# Reading a minibinder interface, mutant by mutant

The target is a bacterial CENP-V/GFA domain-containing protein.

Target sequence: MSVTTAPFACTYDDGTTGALTEGLEGLNGKRVTQCALSRICGSCGRPLGRPIAFVGSGAEVARNAFHFPPLHLACAEQVVQQVATWQLVTTAGFEFVRPAKQDIDRRPTFEPNSLL

Starting minibinder: QRVQIGNLVAFARRNRRGRLRLAVYAIGPPLPQQSDGQARAALEQLRRFRREAWRRFPEELRRSPEFRELYRESFEALEREYEEEIERERRAQ

Computed backbone of the complex, before any changes:
């Protein structure tokens, strides 16, 4: 049996959940913003500490720009296993970047920025 | 410009305001936790990374006063955190 609970950032107010896939179609943008502003984990929904982790595709790692919100390290270790191509990055802080109106990708990103 | 040596990354880019930024972070697990002995090892790894990564950035960046100061400030701040932890551990003994 599977007891995988949907990440906080993939949950919705009506009680439904989005699937955790490489395309991130299930990601709830409202919850992502909440994670950024309130500094809570995108998986368990609890306050972040140090270190902070991010998970994402090789392209996201290469650009240092992640769509999935910040995570506790232990949560990230579980989440990163859900998509075979994802990698994990650790950091002490990040910048939250909102898209400009003209950007092709209209989703915000997170940019890890410090070891400490 | 992105330099990776082992699991450490130094990533230089301009932010949306045009200011040069340097992000230093780890692929996979973090540097060793701040505990007896681990802070010294982490500092040694960080200093080695600082020296080696510098040589891999393009010469035009290395000649830029803005980048040289940013690089120095960023790594000195990180190194000071570990130096302070090492001193804290020493005083507690």
């Amino acid at each position: 049996m599977s007891v995988t609970t949907a990440p906080f950032a993939c949950t919705y107010d009506d009680g439904t959940t989005g699937a955790l896939t490489e395309g991130l179609e299930g990601l709830n943008g409202k919850r992502v913003t909440q994670c950024a502003l309130s500094r809570i984990c995108g998986s368990c929904g609890r306050p972040l500490g140090r270190p902070i982790a991010f998970v994402g595709s090789g392209a996201e790692v290469a650009r240092n720009a992640f769509h999935f919100p910040p995570l506790h390290l232990a949560c990230a270790e579980q989440v990163v296993q859900q998509v075979a191509t994802w990698q994990l990055v650790t950091t002490a802080g990040f910048e939250f970047v909102r898209p400009a109106k003209q950007d092709i990708d209209r989703r915000p990103t997170f940019e890890p920025n410090s070891l400490l | 410009q992105r330099v990776q040596i082992g699991n450490l990354v130094a990533f230089a880019r301009r932010n949306r305001r045009g200011r040069l930024r340097l992000a230093v972070y780890a692929i996979g697990p973090p540097l060793p936790q701040q505990s007896d002995g681990q802070a010294r090892a982490a500092l040694e790894q960080l200093r080695r990374f600082r020296r080696e990564a510098w040589r891999r950035f393009p010469e035009e960046l290395r000649r830029s006063p803005e980048f040289r100061e940013l690089y120095r400030e960023s790594f000195e701040a990180l190194e000071r955190e570990y130096e302070e932890e090492i001193e804290r551990e020493r005083r507690a003994q």

Every structure and binding outcome here is a computed prediction, with no experimental measurement behind it.

## The binder's strands and their surroundings

Q: The starting design is the current lead. What does Phe11→Leu/Glu81→Asp, in its second strand and third helix, do?

A: Predicted affinity decreases, and the mutant is dropped. Phe11 normally rests against target Arg63 and Asn64, while Glu81 only grazes target Leu116. The mutant cannot be placed reliably on the target, so neither smaller side chain can be singled out.

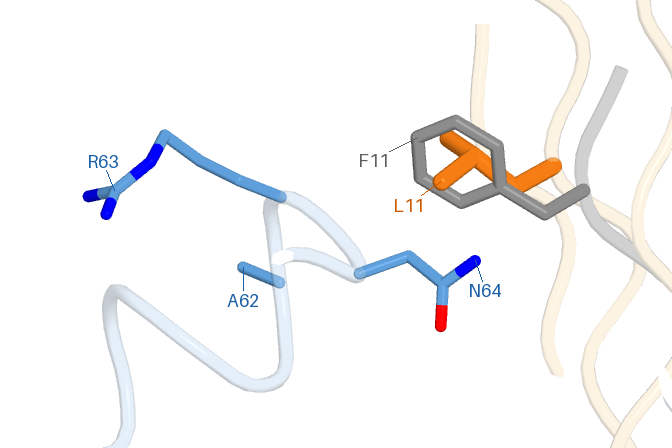
Phe11→Leu beside target Ala62, Arg63 and Asn64, with the old side chain gray, the new one orange and target residues blue. The close-ups each come from a single predicted structure, whose polar contacts are dashed; the text goes by what most predictions agree on, which may be fewer bonds.

Q: What about Arg2→Ala/Ile27→Met, in the first and third strands?

A: The pair is predicted to be tolerated, and the current lead stays. Ala2 gives up arginine's contact with target Ala62, and binder Pro30 leaves target Leu73. Flexible Met27, however, settles against target Val61 and Val89, which isoleucine only brushes. The gains and losses may cancel.

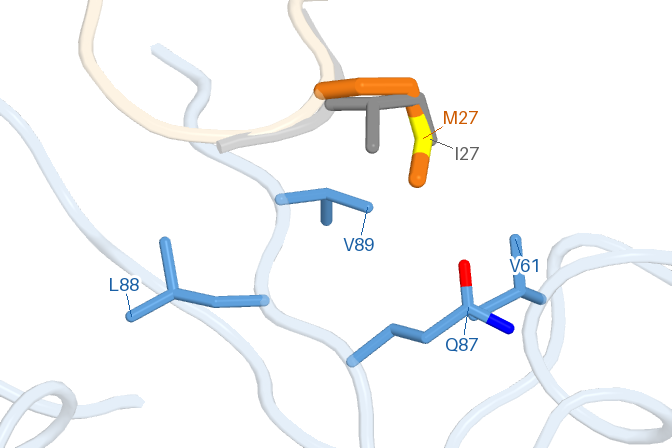
Ile27→Met near target Val61, Gln87, Leu88 and Val89.

Q: How does Tyr25→Arg/Pro30→Ala, in the third strand and following loop, fare?

A: It is predicted to be very damaging and is discarded. In the current lead, Tyr25 hydrogen-bonds to target Asn64 and lies against Val89, while Pro30 meets target Leu73 and Thr90. With both rings replaced, no dependable binding arrangement emerges.

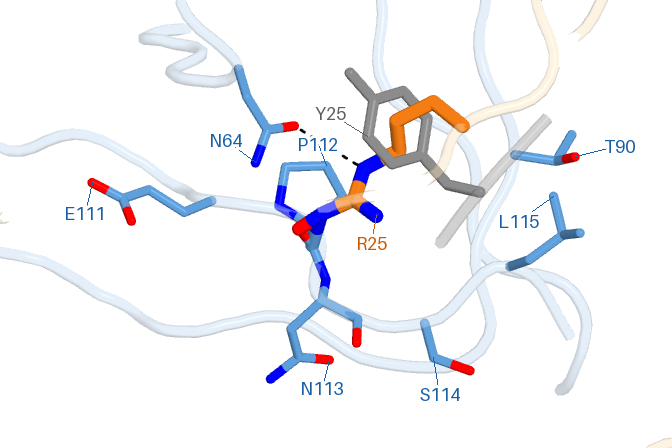
Tyr25→Arg with target Asn64, Thr90 and Glu111 through Leu115.

## The target's C-terminal tail and nearby backbone

Q: What follows from Leu78→Glu, in the third helix?

A: Predicted affinity increases, and this mutant becomes the current lead. Glu78 keeps leucine's contact with target Leu115, adds Ser114, and hydrogen-bonds to the backbone of Leu115 and Leu116. A carboxylate can accept hydrogen bonds from exposed backbone amides, which probably suits this tail.

Elsewhere, binder Val24 gains a backbone bond to target Asn113, and binder Tyr25 reaches target Pro112. Tyr25 loses its hydrogen bond to target Asn64, however, and binder Arg2 leaves target Ala62.

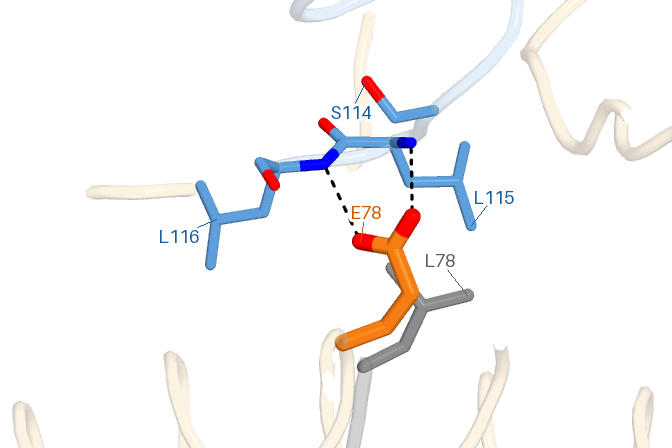
Leu78→Glu beside target Ser114, Leu115 and Leu116.

Q: What happens with Arg13→Val/Arg16→Tyr, in the second strand and next loop?

A: Predicted affinity decreases sharply, so both arginines stay. Arg13 forms a salt bridge with target Glu111 and bonds to the backbone of target Arg63, while Arg16 bonds to that of target Arg98. The replacements lack arginine's charge and flexible reach, which may explain why the mutant has no reliable placement.

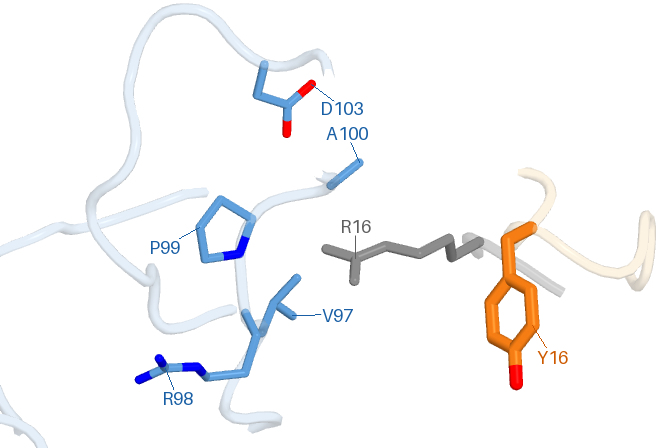
Arg16→Tyr near target Val97 through Ala100 and Asp103.

Q: And Ala26→Val/Gly28→Leu, where the third strand runs into a loop?

A: This is predicted to be very harmful and is rejected. Ala26 pairs backbone to backbone with target Thr90, and Gly28 does so with target Leu88 while also bonding to Thr90. Larger side chains might obstruct this close approach, though the mutant's model is too uncertain to show how.

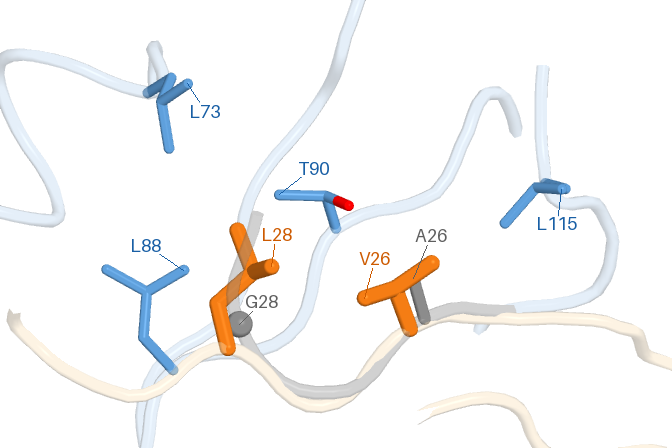
Ala26→Val/Gly28→Leu among target Leu73, Leu88, Thr90 and Leu115.

Q: What does Gln33→Leu/Glu81→Arg, in that loop and the third helix, do?

A: It is predicted to be strongly advantageous, and both mutations enter the current lead. Gln33 only skims target Arg50 and Pro51, whereas Leu33 makes hydrophobic contact with target Leu116. Arg81 lies against Leu116 as glutamate does, but adds a hydrogen bond to its backbone. Binder Tyr25 also regains its bond to target Asn64. Enclosing the tail's end plausibly helps, but the credit cannot be divided between the mutations.

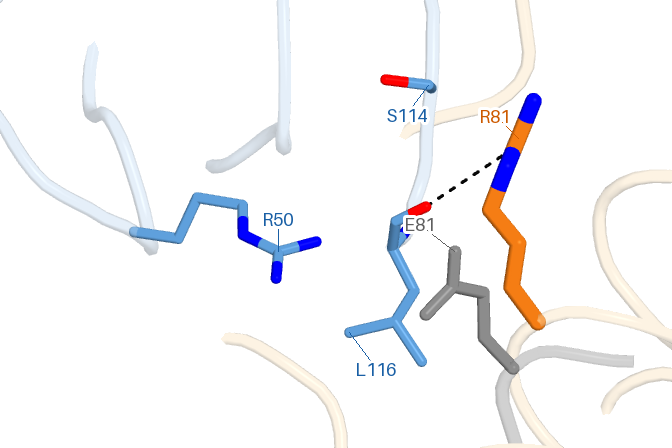
Glu81→Arg with target Arg50, Ser114 and Leu116.

## Across the binder's sheet

Q: How does Arg2→Ile, in the first strand, compare?

A: Predicted affinity decreases, and Arg2 stays. Arginine rests on target Ala62, whereas the shorter isoleucine scarcely reaches Val61 or Ala62. Binder Arg13 also loses its bond to the backbone of target Arg63. A new salt bridge from binder Arg21 to target Glu95 apparently fails to compensate.

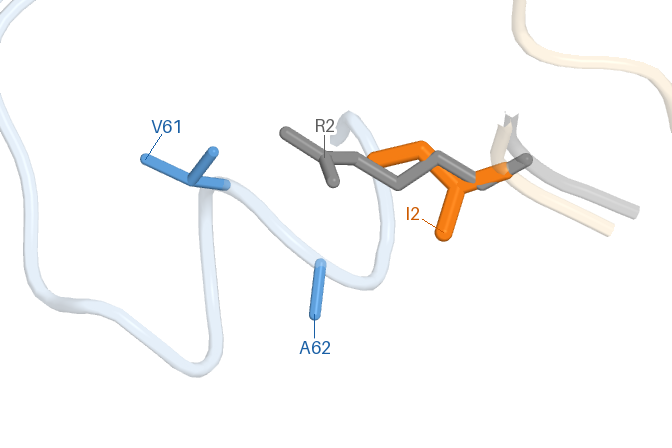
Arg2→Ile beside target Val61 and Ala62.

Q: What comes of Leu8→Asn/Ala26→Glu, in the second and third strands?

A: The pair is predicted to be severely damaging and is dropped. Leu8 normally touches target Leu115, and Ala26 pairs with target Thr90. Burying polar or charged groups here could be costly, although there is no trustworthy model of the mutant complex to confirm it.

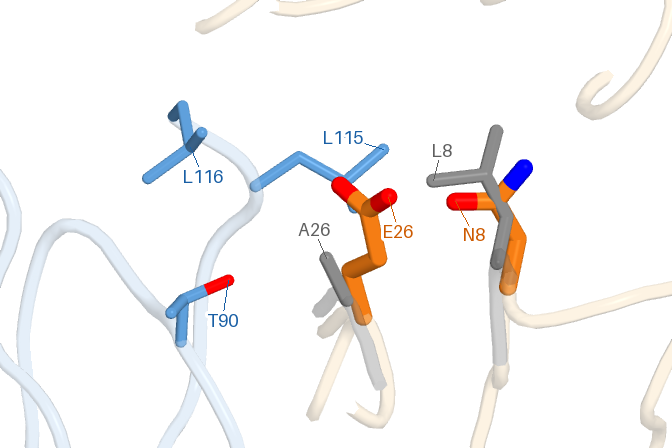
Leu8→Asn/Ala26→Glu near target Thr90, Leu115 and Leu116.

Q: What about Ala23→Leu/Gly28→Val, in and just beyond the third strand?

A: Predicted affinity decreases greatly, leaving the current lead in place. Ala23 sits against target Asn113, and Gly28 bonds to target Leu88 and Thr90. The mutant finds no convincing fit, perhaps because one or both sites lack room.

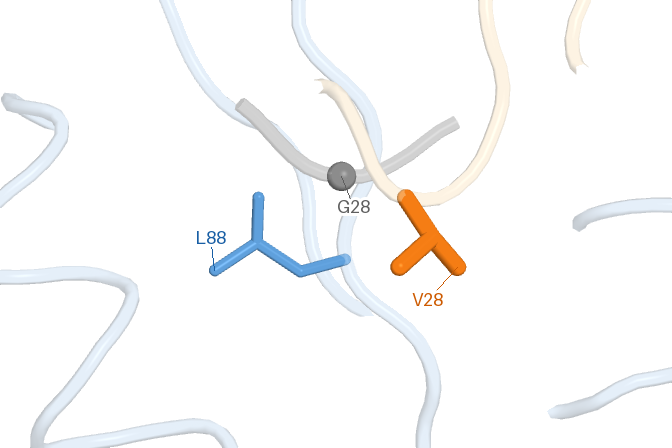
Gly28→Val beside target Leu88.

Q: How does Ala26→His/Gly28→Ile, around the end of that strand, fare?

A: It is predicted to be highly harmful and is set aside. The backbone pairing with target Thr90 and Leu88 gives way to an uncertain placement. Crowding is again plausible, as is a need for glycine's unusual backbone freedom, but the paired mutations leave the cause open.

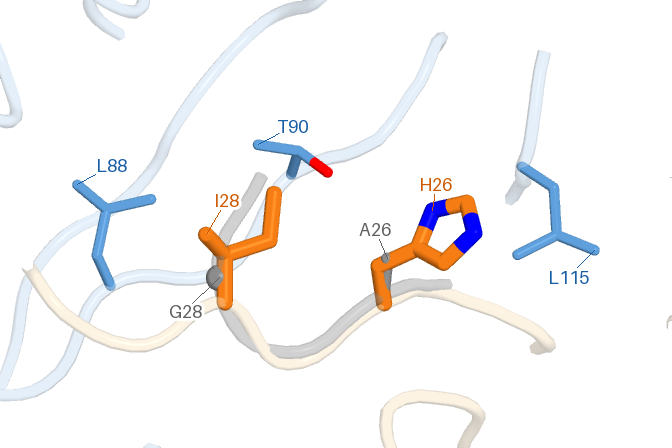
Ala26→His/Gly28→Ile with target Leu88, Thr90 and Leu115.

Q: What does Tyr25→Arg do on its own?

A: Predicted affinity decreases steeply, and Tyr25 is retained. Its ring lies against target Asn64, Val89 and Pro112, and it hydrogen-bonds to Asn64. Arginine yields no reliable complex, suggesting that this partly hydrophobic patch prefers an aromatic ring to a flexible, charged chain.

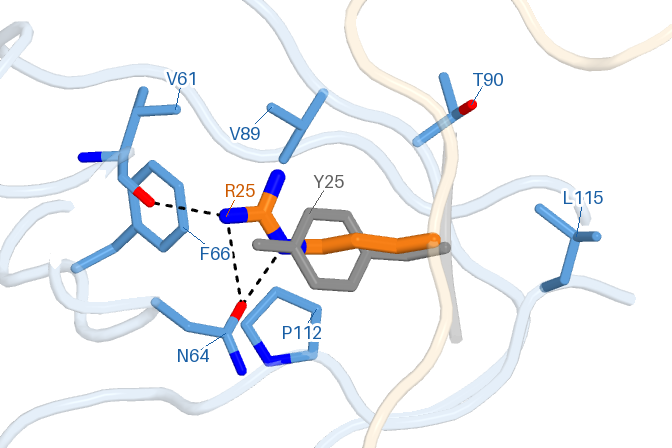
Tyr25→Arg amid target Val61, Asn64, Phe66, Val89 and Pro112.

Q: And Phe11→His, in the second strand?

A: This mutation is predicted to be harmful and is not kept. Both rings contact target Arg63 and Asn64, so the local contacts do not explain the result. Farther away, binder Arg16 loses its bond to the backbone of target Arg98, while binder Pro30 regains target Leu73.

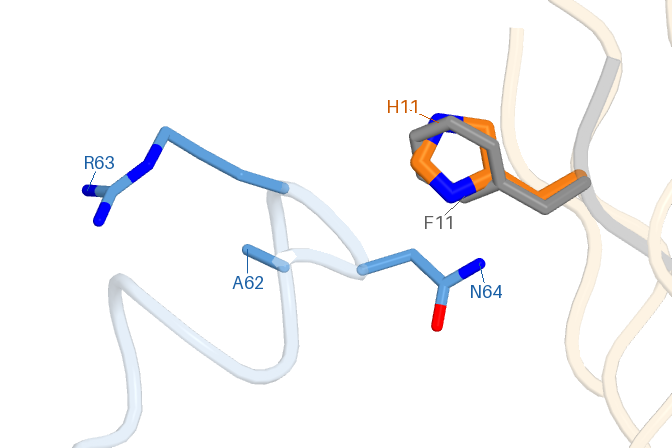
Phe11→His beside target Ala62, Arg63 and Asn64.

## Nonpolar surfaces of the interface

Q: What is the effect of Tyr82→Phe, in the third helix?

A: It is predicted to be helpful and joins the current lead. Tyrosine contacts target Leu116, whereas phenylalanine contacts both Leu115 and Leu116. Without the hydroxyl, the ring probably fits more comfortably against these hydrophobic side chains.

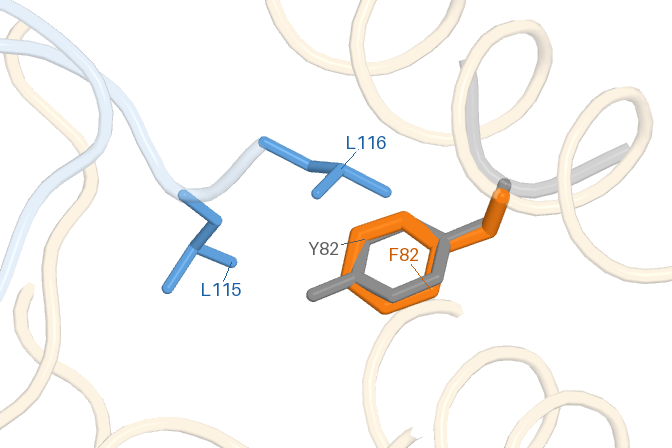
Tyr82→Phe beside target Leu115 and Leu116.

Q: What happens with the loop mutation Pro30→Ala alone?

A: Predicted affinity decreases, so proline stays. Its ring nestles against target Pro51, Leu73 and Thr90, whereas alanine only grazes Thr90. Binder Leu31 picks up target Leu115, but binder Arg2 leaves target Ala62, and binder Arg16 loses its salt bridge to target Asp103. Proline may supply both contact surface and loop rigidity.

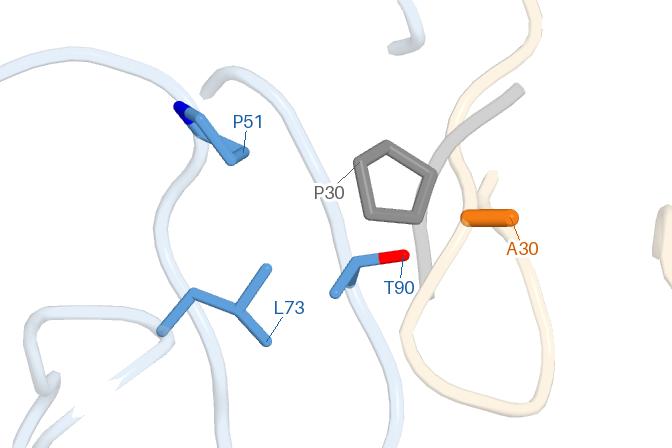
Pro30→Ala near target Pro51, Leu73 and Thr90.

Q: How does Leu33→Asp, in the same loop, compare?

A: It is predicted to be very damaging and is rejected. Leu33 leans on target Leu116, but aspartate finds no lasting partner. Binder Leu8 and Phe82 also lose target Leu115, suggesting that the change unsettles the hydrophobic cluster around the tail.

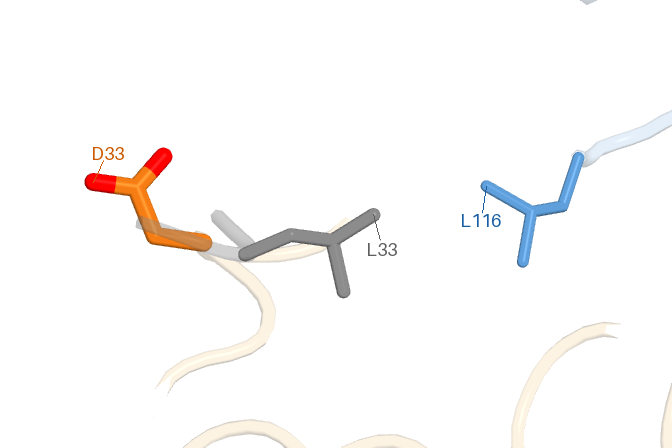
Leu33→Asp beside target Leu116.

Q: What does Tyr25→Trp, in the third strand, do?

A: It is predicted to be harmless but offers no clear gain, so Tyr25 stays. Tryptophan preserves the hydrogen bond to target Asn64 and the contacts with Asn64, Val89 and Pro112, and adds Val61. Either hydrogen-bonding aromatic seems to serve.

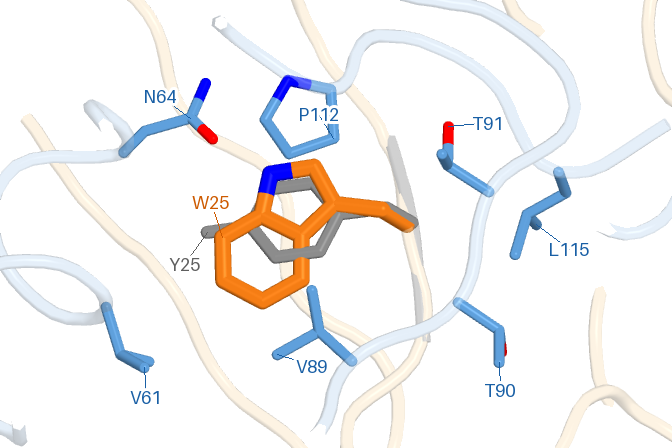
Tyr25→Trp among target Val61, Asn64, Val89 and Pro112.

## What the target wants

The best design carries Gln33→Leu/Leu78→Glu/Glu81→Arg/Tyr82→Phe. Its interface is modelled with confidence, and it is predicted to bind far better than the starting design.

Final sequence: QRVQIGNLVAFARRNRRGRLRLAVYAIGPPLPLQSDGQARAALEQLRRFRREAWRRFPEELRRSPEFRELYRESFEAEERRFEEEIERERRAQ

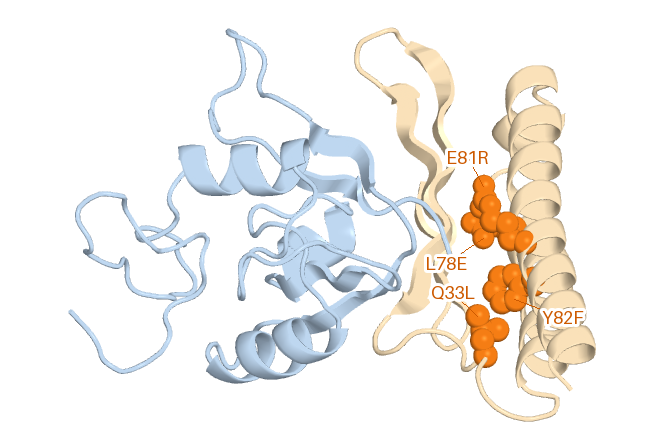
The whole final complex, with the target pale blue, the binder pale orange and side chains that differ from the start as orange spheres.

The predictions favor a binder that pairs its backbone with the target's: Val24 with target Asn113 through Leu115, Ala26 with target Thr90, and Gly28 with target Leu88. Keeping positions 23, 26 and 28 small looks safest, although that evidence comes only from double mutants.

Around this strand, the models prefer tyrosine or tryptophan at binder position 25, phenylalanine over histidine at 11, proline at 30 and arginine over isoleucine at 2. They also favor keeping Arg13 and Arg16, changed only together, which reach target Glu111 and Asp103 respectively.

The predicted gains center on target Leu115 and Leu116. Their side chains suit hydrophobic binder residues (Leu8, Leu33 and Phe82), while their backbone suits polar partners (Glu78 and Arg81). The predictions argue against putting charge at binder position 25 or 33, or adding bulk where the two backbones meet.